Biochemist: Our target is a Virgisporangium protein containing a translation elongation factor EFTu-like domain, and this sequence may be just one domain: MRGDHAAIVVGVGLFKRRSQELFSIPEPAAPQSAGFRLVVSDVFVIAQRGTVVTGTVEAGVLAMGARVTIERAGRPPLTAEVAAIEMVRRTVRSAAAGDSIGLLFKGLARGEVTAGDVVRT

The starting design is a 66-residue minibinder: MVEEAREELAQALRILELGRRGSEHNYNYGITLFEEVREKFENSPDPEIRRIVREATREYERLLAQ

The predicted pose of the binder on its target:
């Protein structure tokens, strides 16, 4: 299966009518991370990329580049930076409640997060 | 490297298979990871790597068709 998803992605950008928004109204503020909560379902260490956790967003919104708290049973919480948010066949700039996602963390080692841990802001 | 390609493609397929057992987030991540790894290796000048990619792609397509 080749190329189908790339063609679809191109069409979405034009629908926003971006040029008219630039002339008529100020640009909206960047997405913010507020009230985010995700329970880690699985953890994968991906060669050349780092640690990825997967799960469904329970609440709130997370933007790429956010710093999050990882709450861990029996261990002190730690702070990590989100390097990428992955959805099916695409990297996104934000995720919200109901989304099924993967989170790639910057610099997180394989044993520092486990299933059942909570990623929040 | 031949072993790197084999290992990365196998990992993506394993995550996809785990996701098919009822984990939508693993299913979605497995698809994304497989397609990224395939793109990394499919144009390798090494014919053994290209063969590995072809074989892994057949398994990928079989898992998606189920």
């Amino acid at each position: 299966m080749r190329g189908d998803h790339a063609a679809i992605v191109v069409g979405v950008g034009l629908f926003k009518r971006r040029s008219q928004e630039l002339f008529s109204i100020p640009e909206p503020a960047a997405p913010q991370s507020a009230g985010f909560r995700l329970v880690v379902s699985d953890v994968f260490v991906i060669a050349q990329r780092g640690t990825v956790v997967t799960g469904t967003v329970e609440a709130g919104v997370l933007a790429m580049g956010a710093r999050v708290t990882i709450e861990r049973a029996g261990r002190p919480p730690l702070t990590a930076e989100v390097a990428a948010i992955e959805m099916v066949r695409r990297t996104v700039r934000s995720a919200a409640a109901g989304d099924s996602i993967g989170l790639l963390f910057k610099g997180l080692a394989r044993g520092e997060v486990t299933a059942g841990d909570v990623v929040r802001t | 490297m031949v072993e790197e390609a084999r290992e990365e493609l196998a990992q993506a397929l394993r995550i996809l298979e785990l996701g098919r057992r009822g984990s939508e987030h693993n299913y979605n991540y497995g698809i994304t990871l497989f397609e990224e790894v395939r793109e990394k290796f499919e144009n390798s000048p090494d014919p053994e790597i290209r063969r590995i990619v072809r074989e892994a792609t057949r398994e990928y397509e079989r898992l998606l068709a189920q």

Where does it sit?

Structural biologist: Across the target's strands and adjoining loops. Binder helix 1 lies along target F44 to A47, while helix 2 covers target V52 and T54 and reaches the loop carrying V88 and R89. All structures and outcomes here are predicted from modeled complexes, not measured.

Biochemist: Call the best design so far the template. What comes of the first trial, Y to W at position 29?

Structural biologist: It ranks far lower. Binder Y29, on helix 2, rests against target I46, V52, T54 and E86. The larger indole may not fit there, though the variant has no reliable placement to show this.

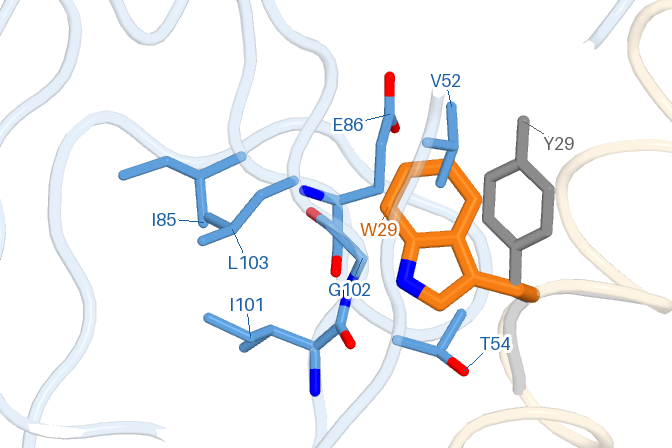
Y to W at position 29, overlaid on the template pose near target V52, T54 and E86, with the old side chain gray, the new orange and target residues blue. Here and below, any dashes link polar atoms that lie close in one sampled model; the discussion ignores those that don't recur across predictions.

Biochemist: What about I to W at position 15, I to E at 31 and T to L at 32?

Structural biologist: Together they underperform badly in silico, leaving the pose uncertain. Binder I15 touches target F44, I31 touches target V88 and R89, and T32 hydrogen-bonds to the target backbone at M87 and R89. Added bulk, new charge or the lost hydroxyl could each be responsible.

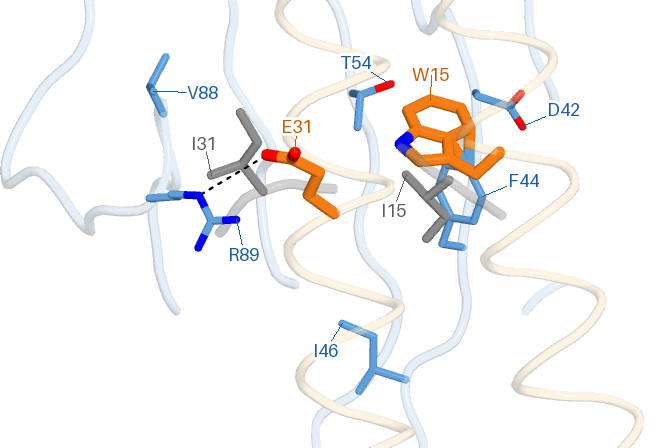
I to W at position 15 and I to E at 31, near target F44, V88 and R89.

Biochemist: And E to T at position 24 with H to M at 25?

Structural biologist: The pair ranks lower. Binder E24 hydrogen-bonds to target S100, and H25 to target S41 and T54. The new contacts are uncertain, but methionine is probably a poor partner for those hydroxyls.

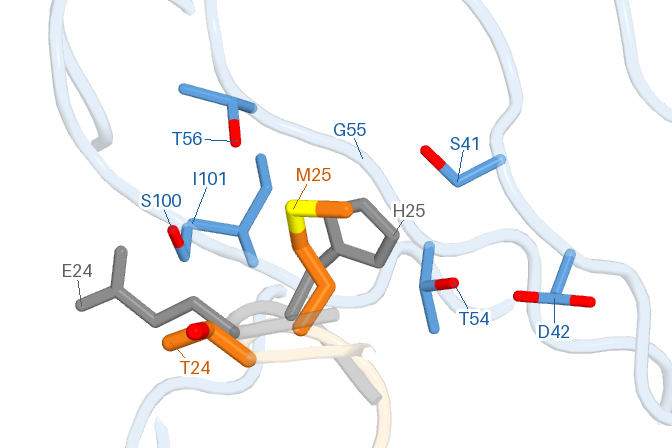
E to T at position 24 and H to M at 25, near target S41, T54 and S100.

Biochemist: How about N to Y at position 26, N to Q at 28 and E to D at 35?

Structural biologist: That is computed to be strongly unfavorable, with no dependable pose. Binder N26 hydrogen-bonds to target D42 and T54, N28 touches target V88, and E35 forms a salt bridge with target R89. Altering side-chain lengths may put these partners out of register.

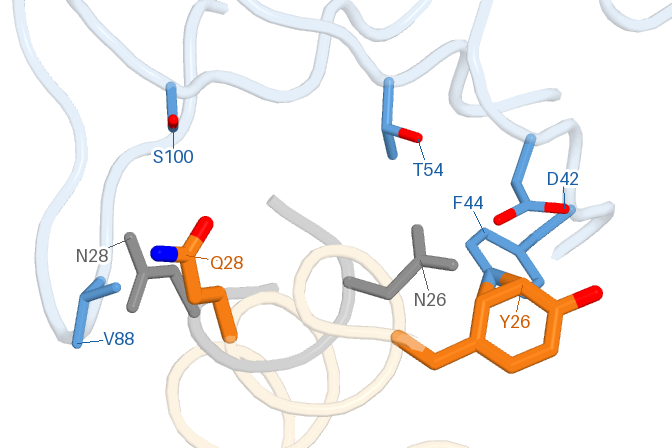
N to Y at position 26 and N to Q at 28, near target D42, T54 and V88.

Biochemist: Take H to N at position 25, Y to M at 29 and E to M at 36.

Structural biologist: This variant ranks far lower and cannot be placed reliably. It gives up both rings that pack against target T54, plus the salt bridge from binder E36 to target R49. Their separate costs are unknown.

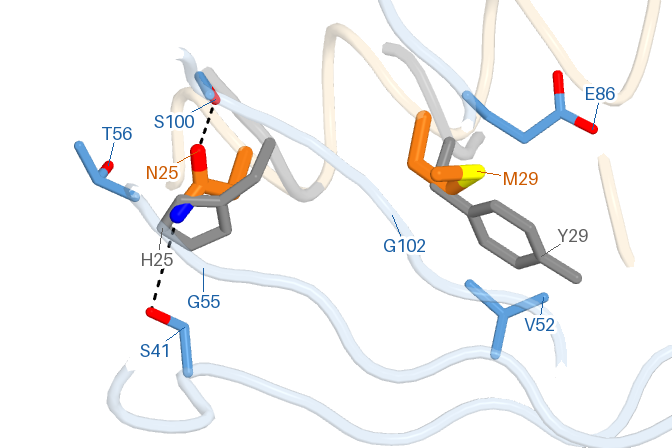
H to N at position 25 and Y to M at 29, near target S41, V52 and E86.

Biochemist: What of E to A at position 35 with K to Y at 40?

Structural biologist: It underperforms heavily in silico, with unresolved contacts. Binder K40 only grazes target Q48, so losing the salt bridge to target R89 is a plausible cause, though neither mutation is isolated.

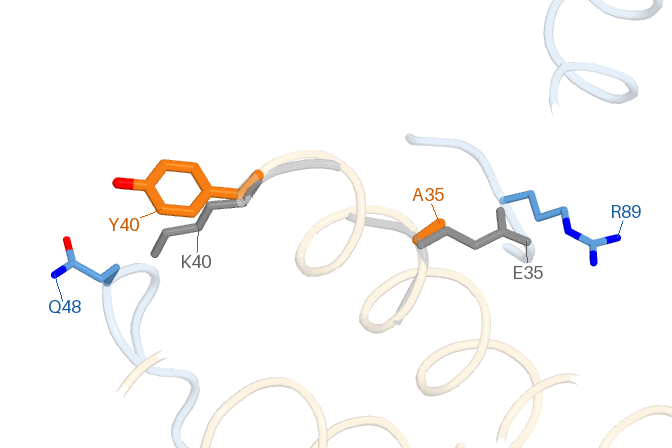
E to A at position 35 and K to Y at 40, overlaid on the template pose near target R89 and Q48.

Biochemist: And Q to E at position 11?

Structural biologist: It is computed to be unfavorable. Binder Q11, on helix 1, hydrogen-bonds to the backbone of target V45 and leans on I46. The variant's pose is uncertain, but glutamate lacks the amide donor that this bond may require.

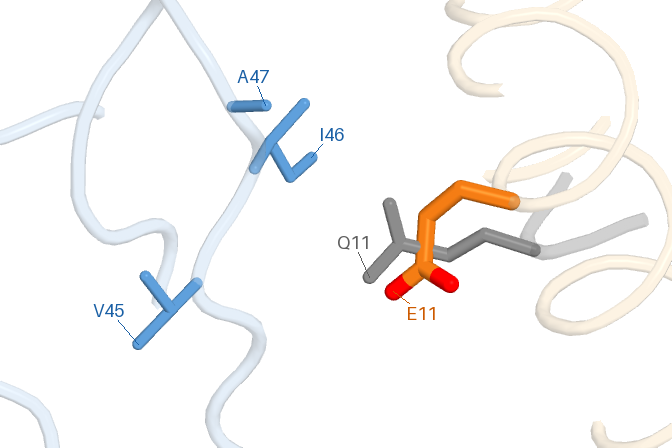
Q to E at position 11, near target V45, I46 and A47.

Biochemist: How does Y to R at position 29 fare?

Structural biologist: It ranks far lower, without a convincing pose. Arginine could in principle pair with target E86, but probably cannot replace the ring's fit against target I46 and V52.

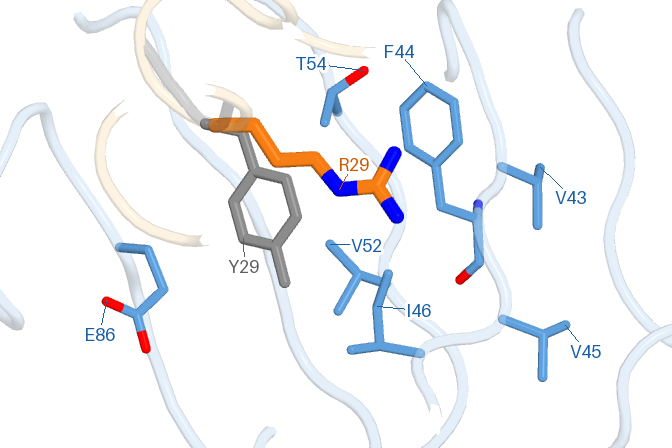
Y to R at position 29, overlaid on the template pose near target I46, V52 and E86.

Biochemist: And I to H at position 15?

Structural biologist: That is computed to be very unfavorable. Isoleucine offers target F44 a nonpolar surface, which the more polar histidine may fail to match. Where histidine would sit is unclear.

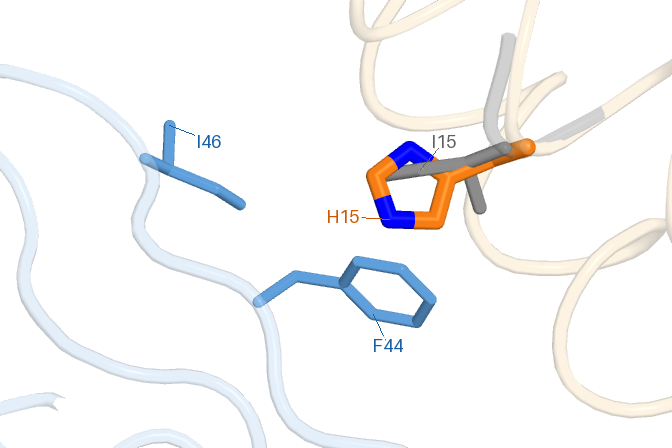
I to H at position 15, near target F44 and I46.

Biochemist: What about H to D at position 25?

Structural biologist: It ranks far higher and becomes the template. Aspartate keeps the hydrogen bond to target S41 and trades the one to T54 for bonds to S100 and T56, including the T56 backbone. A compact carboxylate seems well suited to this cluster of donors. Binder N28 also gains a hydrogen bond to target S100, while binder I31 loses contact with target V88.

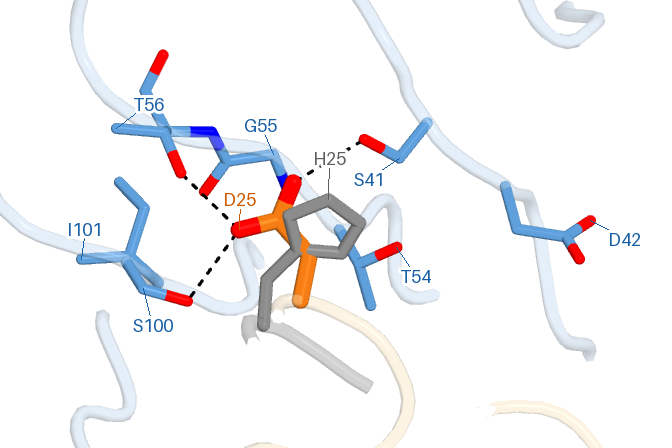
H to D at position 25, near target S41, T54, T56 and S100.

Biochemist: And E to R at position 24 with T to Q at 32?

Structural biologist: The pair outperforms the template in silico, and both carry forward. Binder E24 only brushes target S100 in the template, whereas R24 hydrogen-bonds to target T56. Binder Q32 keeps the backbone bond to target R89, exchanges that to M87 for one to R90, and bonds to E86. Its longer reach may help, but either mutation could drive the gain. Binder I31 also regains target V88.

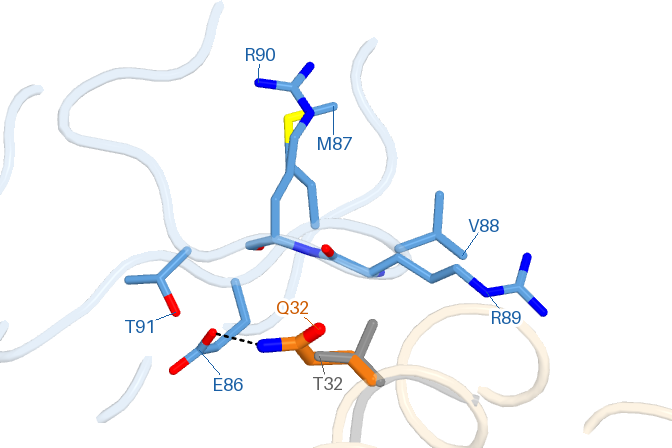
T to Q at position 32, near target E86, R89 and R90.

Biochemist: Consider Q to E at position 11, Q to V at 32 and E to F at 35.

Structural biologist: They rank far lower, with no trustworthy placement. The binder loses two amides that bond to the target backbone and its salt bridge to target R89, so several polar anchors probably suffer together.

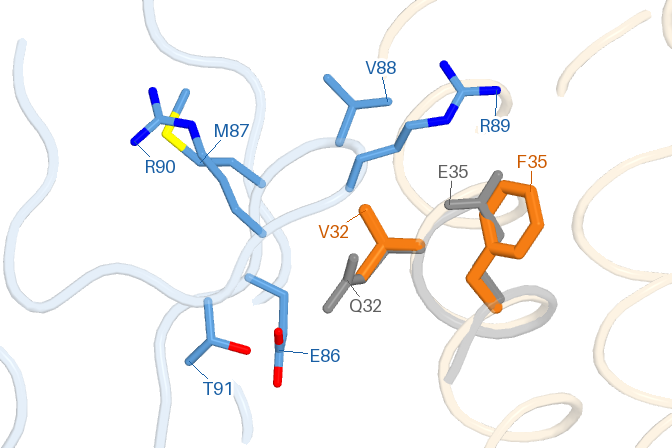
Q to V at position 32 and E to F at 35, overlaid on the template pose near target E86, R89 and R90.

Biochemist: What about I to M at position 15 with D to T at 25?

Structural biologist: This underperforms sharply in silico, and its contacts are uncertain. Threonine probably cannot reproduce the carboxylate's bonds to target S41, T56 and S100, and flexible methionine may sit less snugly on target F44.

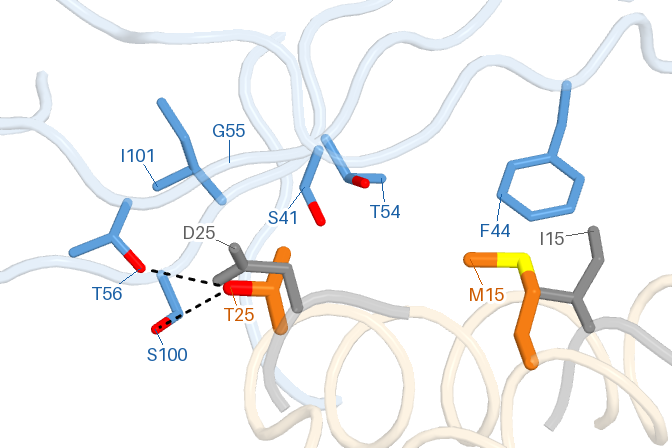
I to M at position 15 and D to T at 25, near target F44, S41 and T56.

Biochemist: And R to S at position 24, Y to R at 29 and Q to F at 32?

Structural biologist: The combination is computed to be highly unfavorable, with no clear pose. Arginine at binder position 29 is costly alone in the starting design, phenylalanine cannot keep glutamine's hydrogen bonds, and serine may not reach target T56.

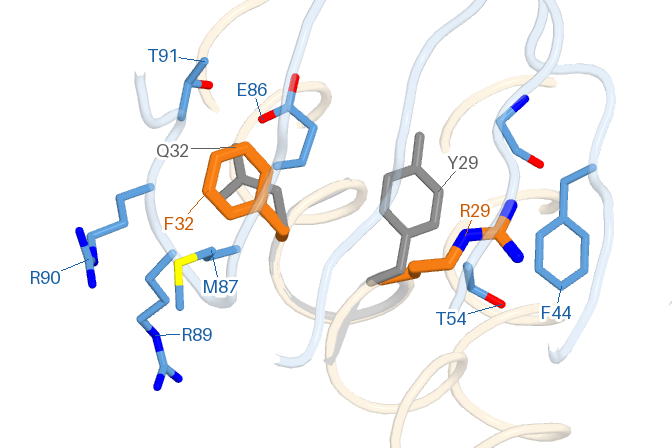
Y to R at position 29 and Q to F at 32, overlaid on the template pose near target V52, E86 and R89.

Biochemist: How about R to E at position 14, R to I at 24 and E to K at 36?

Structural biologist: It ranks higher, so all three enter the template. Position 14 has no steady target contact either way, and binder I24 gives up the bond to target T56, merely skimming S100. Binder K36 keeps a hydrogen bond to target T91 and removes a like-charge pairing with target E86, but replaces the salt bridge to R49 with another such pairing. These contacts don't clearly explain the gain. New packing elsewhere may contribute: binder L18, Y29 and Q32 meet target F44, G102 and M87, respectively.

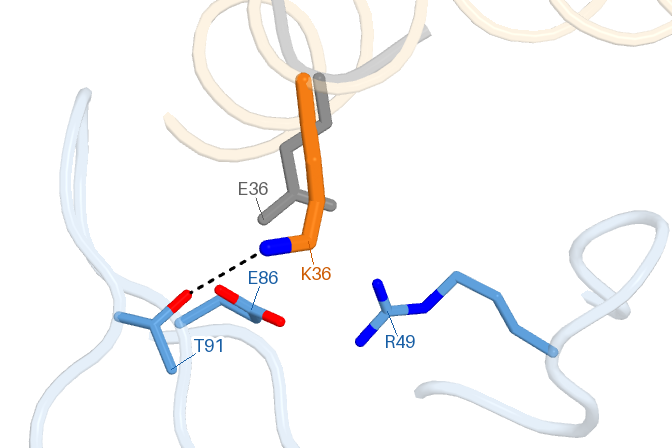
E to K at position 36, near target R49, E86 and T91.

Biochemist: What comes of Q to E at position 11 with D to A at 25?

Structural biologist: It ranks far lower and has no reliable pose. Binder Q11 now bonds to the target backbone at V45 and A47, which glutamate may disrupt, while alanine has no polar group for target S41, T56 and S100.

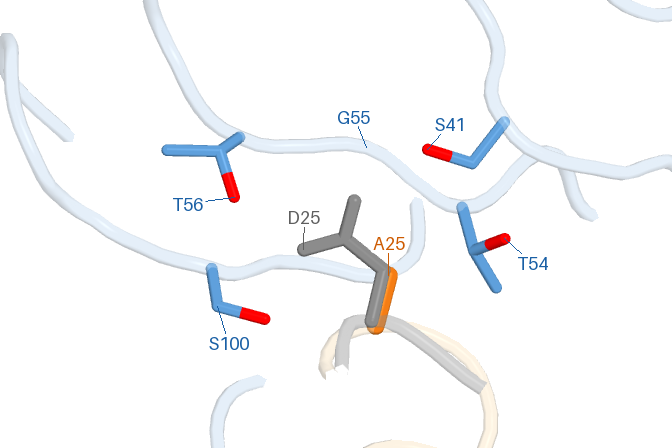
D to A at position 25, overlaid on the template pose near target S41, T56 and S100.

Biochemist: And Y to I at position 29 with Q to I at 32?

Structural biologist: The pair greatly underperforms in silico, its placement unresolved. Isoleucine probably covers less of the strand surface than tyrosine, and it cannot make glutamine's hydrogen bonds to target E86, R89, R90 and T91.

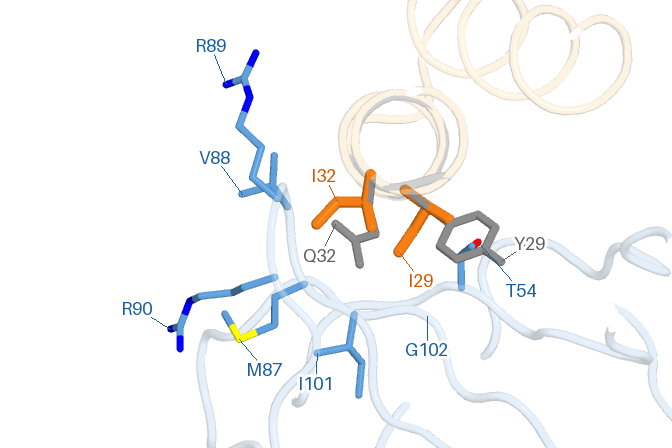
Y to I at position 29 and Q to I at 32, overlaid on the template pose near target T54, R89 and G102.

Biochemist: What of I to Q at position 24 with N to F at 28?

Structural biologist: That is computed to be strongly unfavorable. Position 24 still only skims target S100. Binder F28 touches target V88 and S100 but loses asparagine's hydrogen bond to the latter. Binder E4, L18 and Y29 also lose contact with target Q48, F44 and G102, respectively, suggesting that the ring shifts the binder.

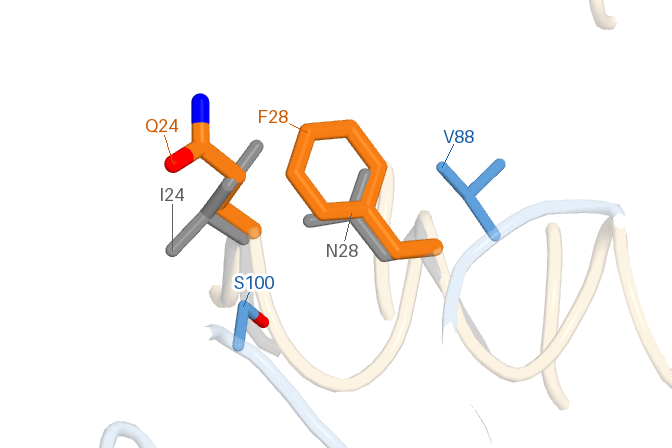
I to Q at position 24 and N to F at 28, near target V88 and S100.

Biochemist: And Q to M at position 11 with L to P at 33?

Structural biologist: They rank far lower, without a dependable pose. Both original residues touch target I46. Methionine forfeits the amide's backbone bonds, and proline probably distorts helix 2.

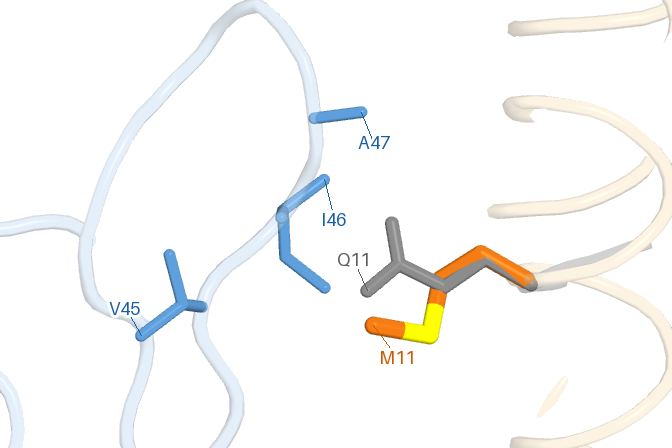
Q to M at position 11, overlaid on the template pose near target V45, I46 and A47.

Biochemist: Which design is best overall?

Structural biologist: The current template, which ranks far higher than the start. Its net mutations are R to E at position 14, E to I at 24, H to D at 25, T to Q at 32 and E to K at 36: MVEEAREELAQALEILELGRRGSIDNYNYGIQLFEKVREKFENSPDPEIRRIVREATREYERLLAQ

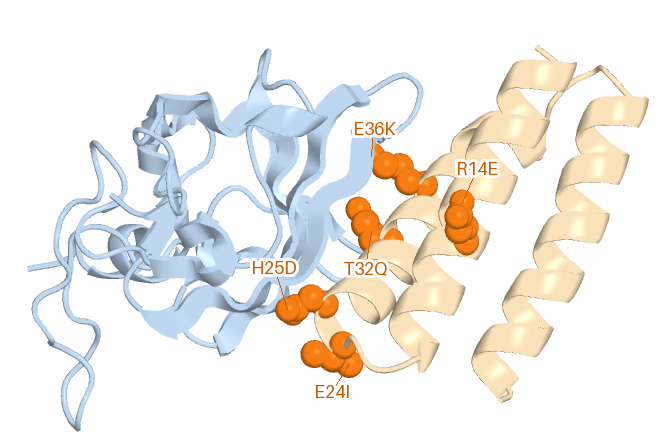
The final complex, with the target pale blue, the binder pale orange and side chains that differ from the start as orange spheres.

Biochemist: So what does this target want from a binder?

Structural biologist: The predictions favor nonpolar packing bordered by well-placed hydrogen bonds. Binder Y29 covers target I46, V52 and T54, supported by L33, while binder I15 and L18 meet target F44. Aspartate at binder position 25, facing target S41, T56 and S100, is the only gain traced to a single mutation.

The favored design also uses amides: binder Q11 and Q32 reach the target backbone, N26 bonds to target D42 and T54, and N28 to target S100. Binder E35 pairs with target R89. Apart from Q11, evidence for these comes from combined mutations, as it does for positions 14, 24 and 36.

The predictions argue against tryptophan or arginine at binder position 29, histidine at 15 and glutamate at 11. Less directly, they disfavor nonpolar replacements for the polar anchors, bulky rings at 26 or 28, and proline within helix 2.